# Fitting a helical minibinder to a Streptomyces topoisomerase

The starting design was a 73-residue, three-helix minibinder that lay with its third helix against an ATP-hydrolyzing DNA topoisomerase from Streptomyces, possibly a single domain of the enzyme. All structures and binding effects described here were computed rather than measured.

Target: MRVRVWTATRSSRSVVAFLDEHEGALVHPDVVGFERKEPRMAGTVEVALRWRHSREQRVRSFANCRPTLGGGTHEMGFRDGVTAAVNAYARERRLLAAADPDLSTDRICDGLTAVVSVRLDHPEFEGAIRDRLGNVAVRACVGQAVREHLGRSPFQGSAEDCSPSRCASLIRS

Starting binder: MDMFELLRELFKEFEEEVEKVSEEELEEVFEEYFDKVFDVVMNNTDDKADFNFVLIVVWTRSGRVLEKAKERN

The predicted pose of the binder on its target:
């Protein structure tokens, strides 16, 4: 109960700021985030993220307002999308030399605090305690949404629905 | 005067400096480099996406360089 009450009053941007408030210096000043309807997975995705000068990775994922402690296809898609976006930007701007290998997901996620939340019409949970999201289509949909938002103008991912009920359970400690 | 050319030159300088210093000095070398990058970005773009994304790319690339330097001691 304590966890649900705590998350009922916070946006995903506020969750990221709270989770990383005692980490190292900021890499960039803003919490980056978006919310997007994805008909191909019959649902919506909400992401918030920020990097700090740290080696810790704090990716927290949720499905239908429940923490997915075992991760799942939404968390996998998020990591895929961030990796693709960072490497694509680096290559496009020639910040990564043509002969250099792509930056790995582990390298990119160092210092990353993120909240990845999906709301699905028909969530499918896996694992012995059903703490992992298994919806196959979600991985590609979340990955594409993240890639498009992070690889384009900051005005791409405007929020369509930020009702308290949709954001109410994003945080569980 | 291209911002991205300045950023590429700063990275080359950073890589060279990393090769010259001890493991104890790596954090200071990185901090100086990152400050220069921040100044270049702040003075050369109004685009918030470029501002954030350049800093993210610089952070992630630098991590690889610093980790390789630590492995050589």

Helix 3 ran past the target's H28, W51 and Y89 toward I108. Helix 1 rested on the target's R93 to L95, and helix 2 touched V27 and H53. Each mutant was compared with the template, meaning the best design so far.

## The face of helix 3 and its flanks

I56T changed a binder isoleucine that packed against the target's H28 and W51. The mutant was a poorer predicted binder. Threonine touched W51 and V86, but the pose shifted and helix 2 lost its contacts with V27 and H53. A smaller, polar side chain probably suited this greasy spot less well.

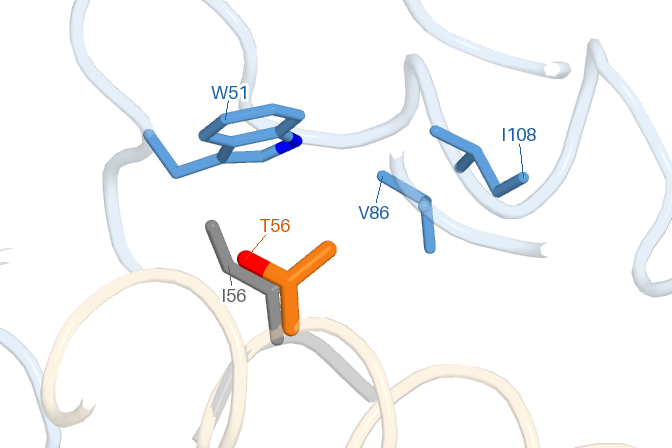
I56T beside target W51, V86 and I108, with the old binder laid onto the new pose (old side chain gray, new one orange, target residues blue). Dashes in these pictures mark polar contacts in a single prediction; a bond that most other predictions lack is treated as absent in the text.

F4D+K48Q+L55I altered binder residues that touched the target's R93 and L95, formed a salt bridge with D30, and packed on V27 and H28, respectively. Predicted binding was far weaker. No reliable pose emerged, so the damage could not be traced to one substitution.

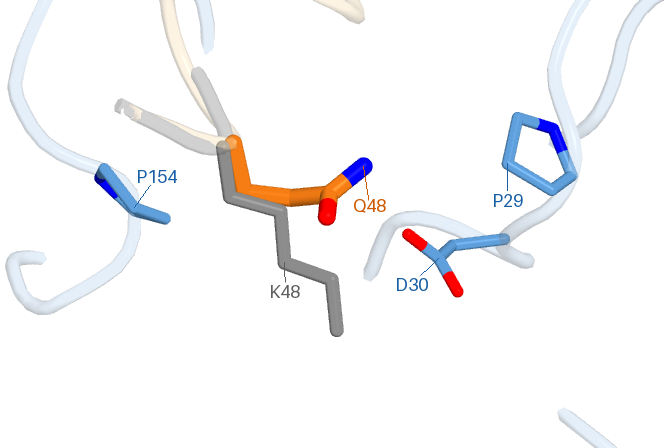
K48Q near target P29, D30 and P154, with the mutant laid onto the template's pose.

In V54A+T60V, the binder's valine had rested on target Y89 and its threonine on I108. This pair was predicted to strengthen binding greatly and became the template. A54 only grazed Y89, while V60 reached the target's L103 and R107 as well as I108. Binder N52 also gained hydrogen bonds to H28 and the D30 backbone. Trading a hydroxyl for a methyl plausibly suited the nonpolar patch, though the smaller residue at 54 may also have helped the helix settle.

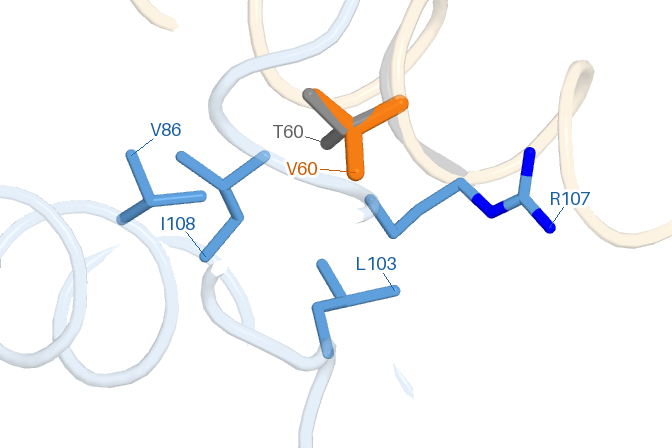
T60V among target V86, L103, R107 and I108.

L55R+K70V replaced a leucine lying on the target's V27 and H28 and a lysine close to the like-charged target R55. The result was a much poorer predicted binder. The new arginine kept only V27, V70 touched target V15, and the binder's N52 lost its new hydrogen bonds. Disturbance around H28 may have been responsible, but neither substitution was tested alone.

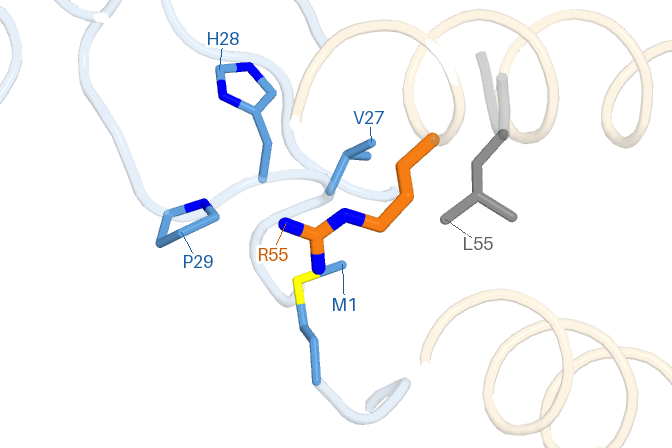
L55R beside target M1, V27, H28 and P29.

I56T was then tried on the current template, where the isoleucine still touched target H28 and W51. It was predicted to weaken binding sharply. Threonine held only W51, and binder N52 lost its hydrogen bonds to D30, again suggesting that position 56 needed hydrophobic bulk.

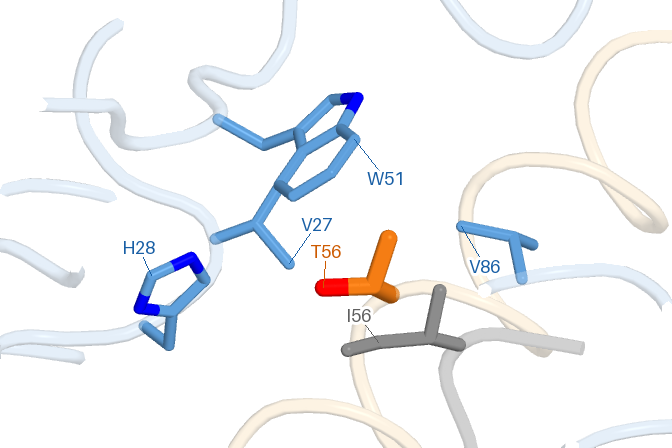
I56T with target V27, H28, W51 and V86.

## The H53 and D110 site, and the L95 edge

W59R exchanged a tryptophan that packed on the target's V27, W51, H53 and S54 and hydrogen-bonded to the D110 backbone. The mutant was a better predicted binder and took over as template. In a shifted pose, arginine bonded to the backbone of target R52, R107 and D110. Its several hydrogen-bond donors probably served these exposed carbonyls better than a large ring did.

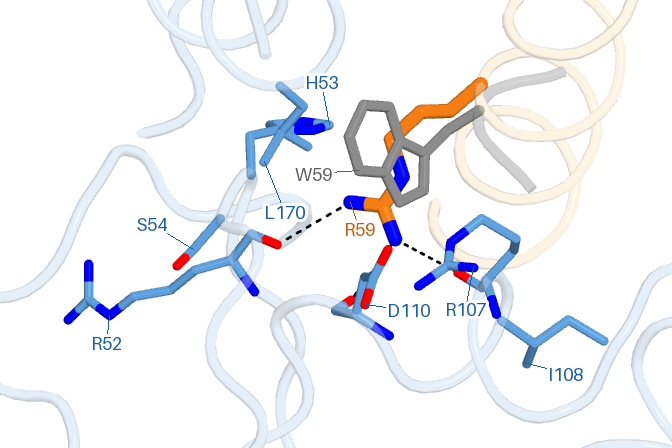
W59R amid target R52, H53, S54, R107, I108, D110 and L170.

L7F enlarged a helix 1 residue that sat on target L95. Predicted binding fell steeply. Phenylalanine still touched L95, but binder R59 lost its bond to the R52 backbone and binder R61 its salt bridge with D100. The local contact did not explain the loss, though the ring may have crowded the binder's helices.

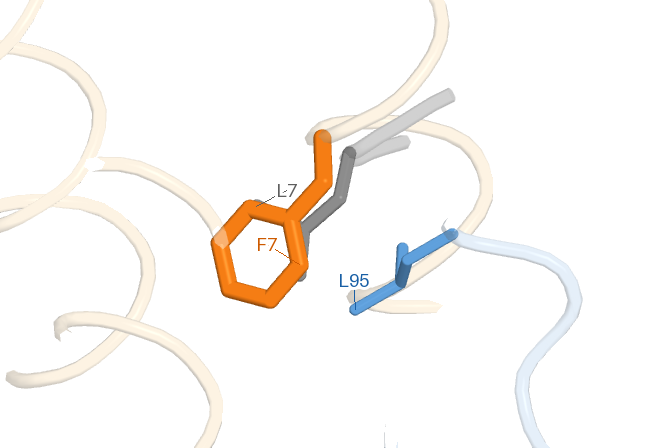
L7F next to target L95.

## The start of helix 3

D47S+K48E+D50V changed an aspartate touching target P154, a lysine lying on H28 and paired with D30, and an aspartate hydrogen-bonded to Y89. Together they were predicted to weaken binding greatly. The pose moved, S47 and V50 made no lasting contact, and E48 merely brushed target P29. Losing the Y89 bond or putting an acid near D30 could each have contributed.

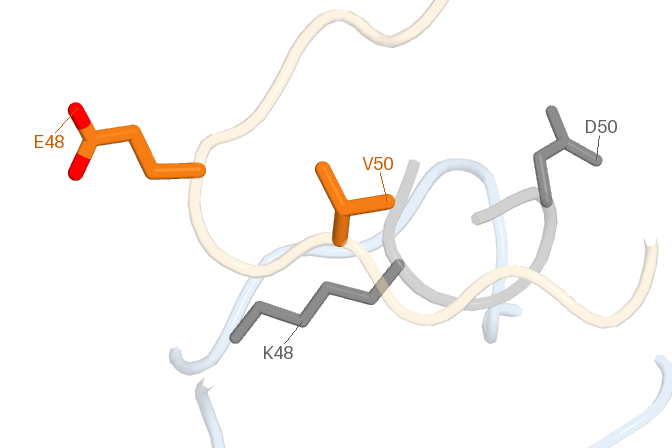
K48E and D50V, with the old binder laid onto the new pose and no target residue close enough to draw.

K48P+A49I+F53L replaced the same lysine, an alanine that grazed target L150 and S153, and a phenylalanine packed on W51, V86, Y89 and L150. This mutant was a better predicted binder, and all three substitutions were carried forward. The pose shifted, with P48 on the target's H28, I49 on V32 and L150, and L53 on W51 and Y89. Proline often fits a helix's first turn, and the added hydrophobic packing may have helped, though the contributions could not be separated. The D30 salt bridge was evidently dispensable here.

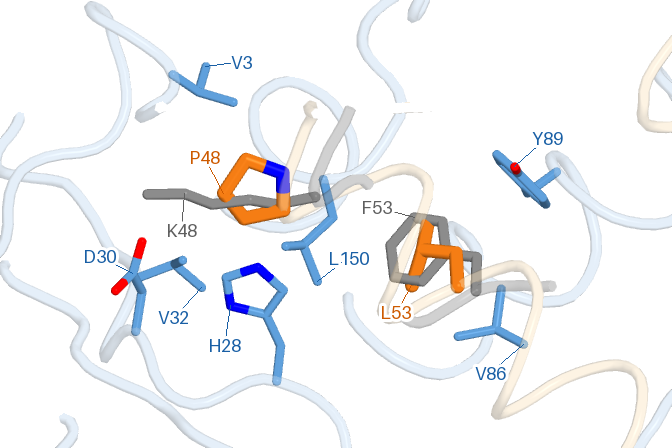
F53L and K48P with target V3, H28, D30, V32, V86, Y89 and L150.

## Along the central contacts

I49A+R59W+V60T changed the binder's contacts with target V32 and L150, with R52, H53 and D110, and with L103, R107 and I108, respectively. Binding was predicted to be much weaker. A49 made only glancing contacts, W59 kept the D110 backbone bond but not those to R52 or H53, and T60 retained valine's neighbors in a shifted pose. Restoring these starting residues probably undid several earlier gains at once.

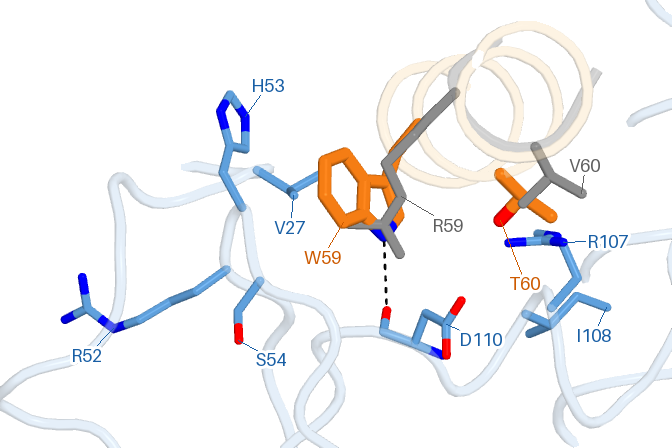
R59W and V60T near target V27, R52, H53, S54, R107, I108 and D110.

L7Y+F51M+I56L involved binder residues resting on target L95, on V27 and H28, and on W51, respectively. The combination was a far poorer predicted binder. Y7 stayed on L95 and L56 touched W51 and V86, but the pose shifted and M51 found no stable partner. Losing the ring at 51 was one possible cause, and adding one at 7 was another, as L7F suggested.

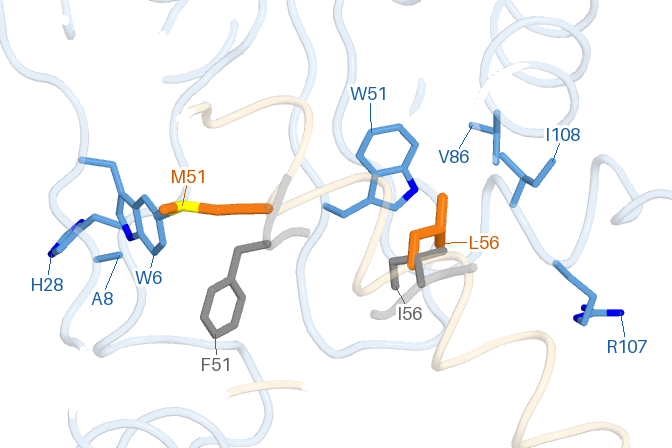
I56L and F51M with target W6, A8, H28, W51, V86, R107 and I108.

## Charged residues and the L95 loop

R61K swapped an arginine that packed on target L95 and L96, bonded to the L95 backbone and formed a salt bridge with D100. Predicted binding was essentially unchanged, and the template stayed. In a shifted pose, lysine kept everything but the salt bridge, which apparently added little.

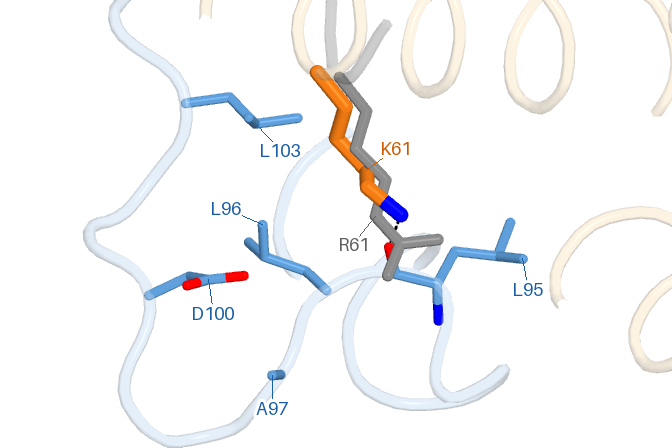
R61K beside target L95, L96, A97, D100 and L103.

P48R+V60E+R61F replaced the proline on target H28, the valine on L103, R107 and I108, and that same arginine. The mutant was predicted to bind far more weakly. It had no dependable pose. Pushing a glutamate into the nonpolar patch was a plausible cause, though an unproven one.

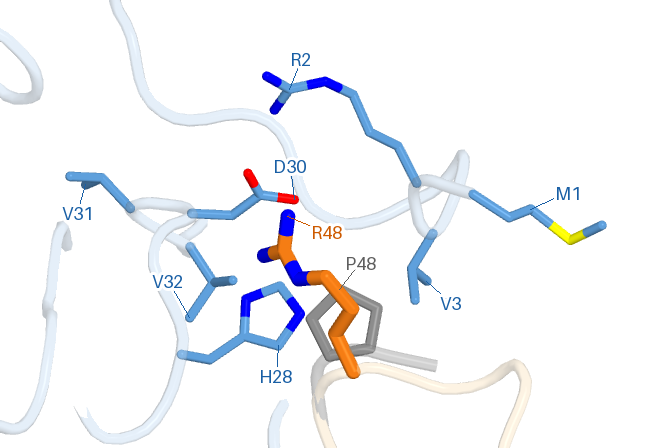
P48R near target M1, R2, V3, H28, D30, V31 and V32, with the mutant laid onto the template's pose.

R59E reversed the charge of the binder residue bonded to target H53 and the R52 and D110 backbone. It was predicted to weaken binding. Glutamate kept only the H53 bond, presumably because a carboxylate cannot donate hydrogen bonds to backbone carbonyls.

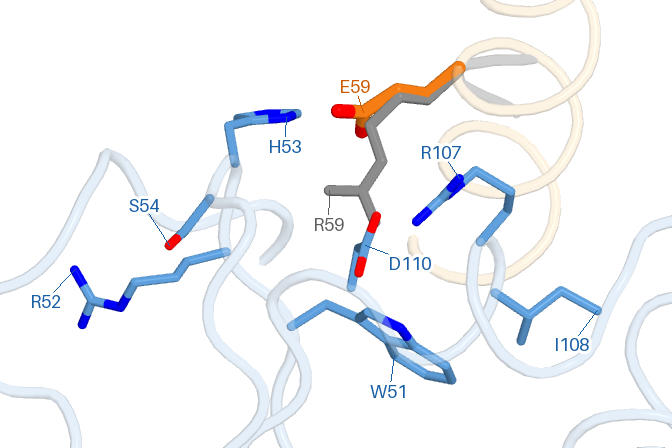
R59E among target W51, R52, H53, S54, R107, I108 and D110.

F4A removed a helix 1 ring that touched target Y89, R93 and L95. The mutant was about as good a predicted binder as the template, which was kept. Alanine touched only R93, suggesting that the ring's packing was peripheral.

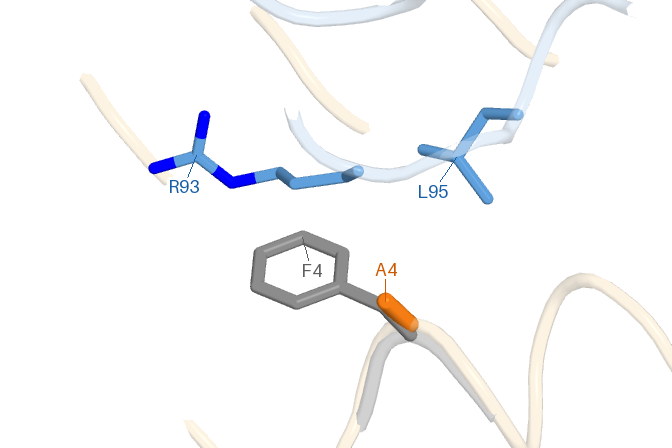
F4A near target R93 and L95, with the old binder laid onto the new pose.

R61F alone took away the arginine's bonds to the target's L95 backbone and D100. Predicted binding hardly moved, and the substitution was not adopted. Phenylalanine packed on L96, D100 and L103. Position 61 therefore seemed tolerant, pointing to the other substitutions in P48R+V60E+R61F as the likelier problem.

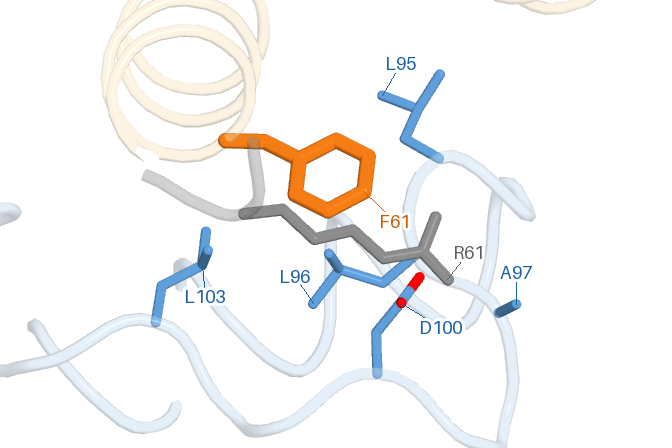
R61F beside target L95, L96, A97, D100 and L103.

## What this surface asks of a binder

The best design carried K48P+A49I+F53L+V54A+W59R+T60V. It was a far better predicted binder than the start, with a confidently modelled interface.

Final binder: MDMFELLRELFKEFEEEVEKVSEEELEEVFEEYFDKVFDVVMNNTDDPIDFNLALIVVRVRSGRVLEKAKERN

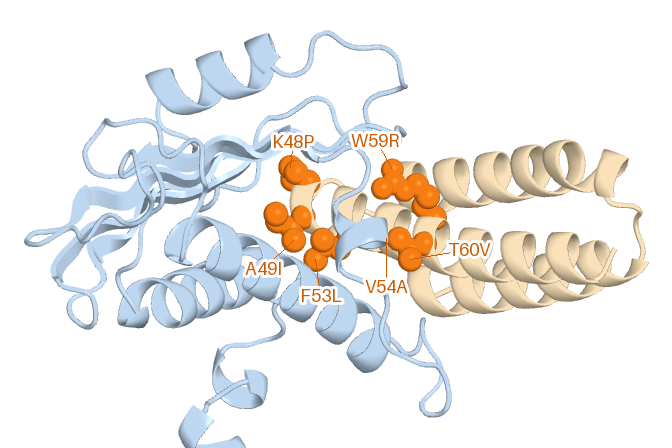
The final complex, with the target pale blue, the binder pale orange and side chains that differ from the start shown as orange spheres.

The predictions favored a helix 3 with a largely hydrophobic face: isoleucine at 56 against target W51, valine at 60 against L103 and I108, and isoleucine at 49 against V32 and L150. Proline at 48, leucine at 53 and alanine at 54 fitted alongside them, although these, like I49 and V60, gained only in combinations. Position 59 did best with arginine, donating hydrogen bonds to the target backbone at R52 and D110.

Binder position 4 tolerated alanine, and 61 accepted lysine or phenylalanine. The predictions argued against threonine at 56, glutamate at 59 and an aromatic ring at 7. On less direct evidence, they also favored keeping D50 by target Y89, keeping F51 and L55 by V27, and avoiding an acid at 60.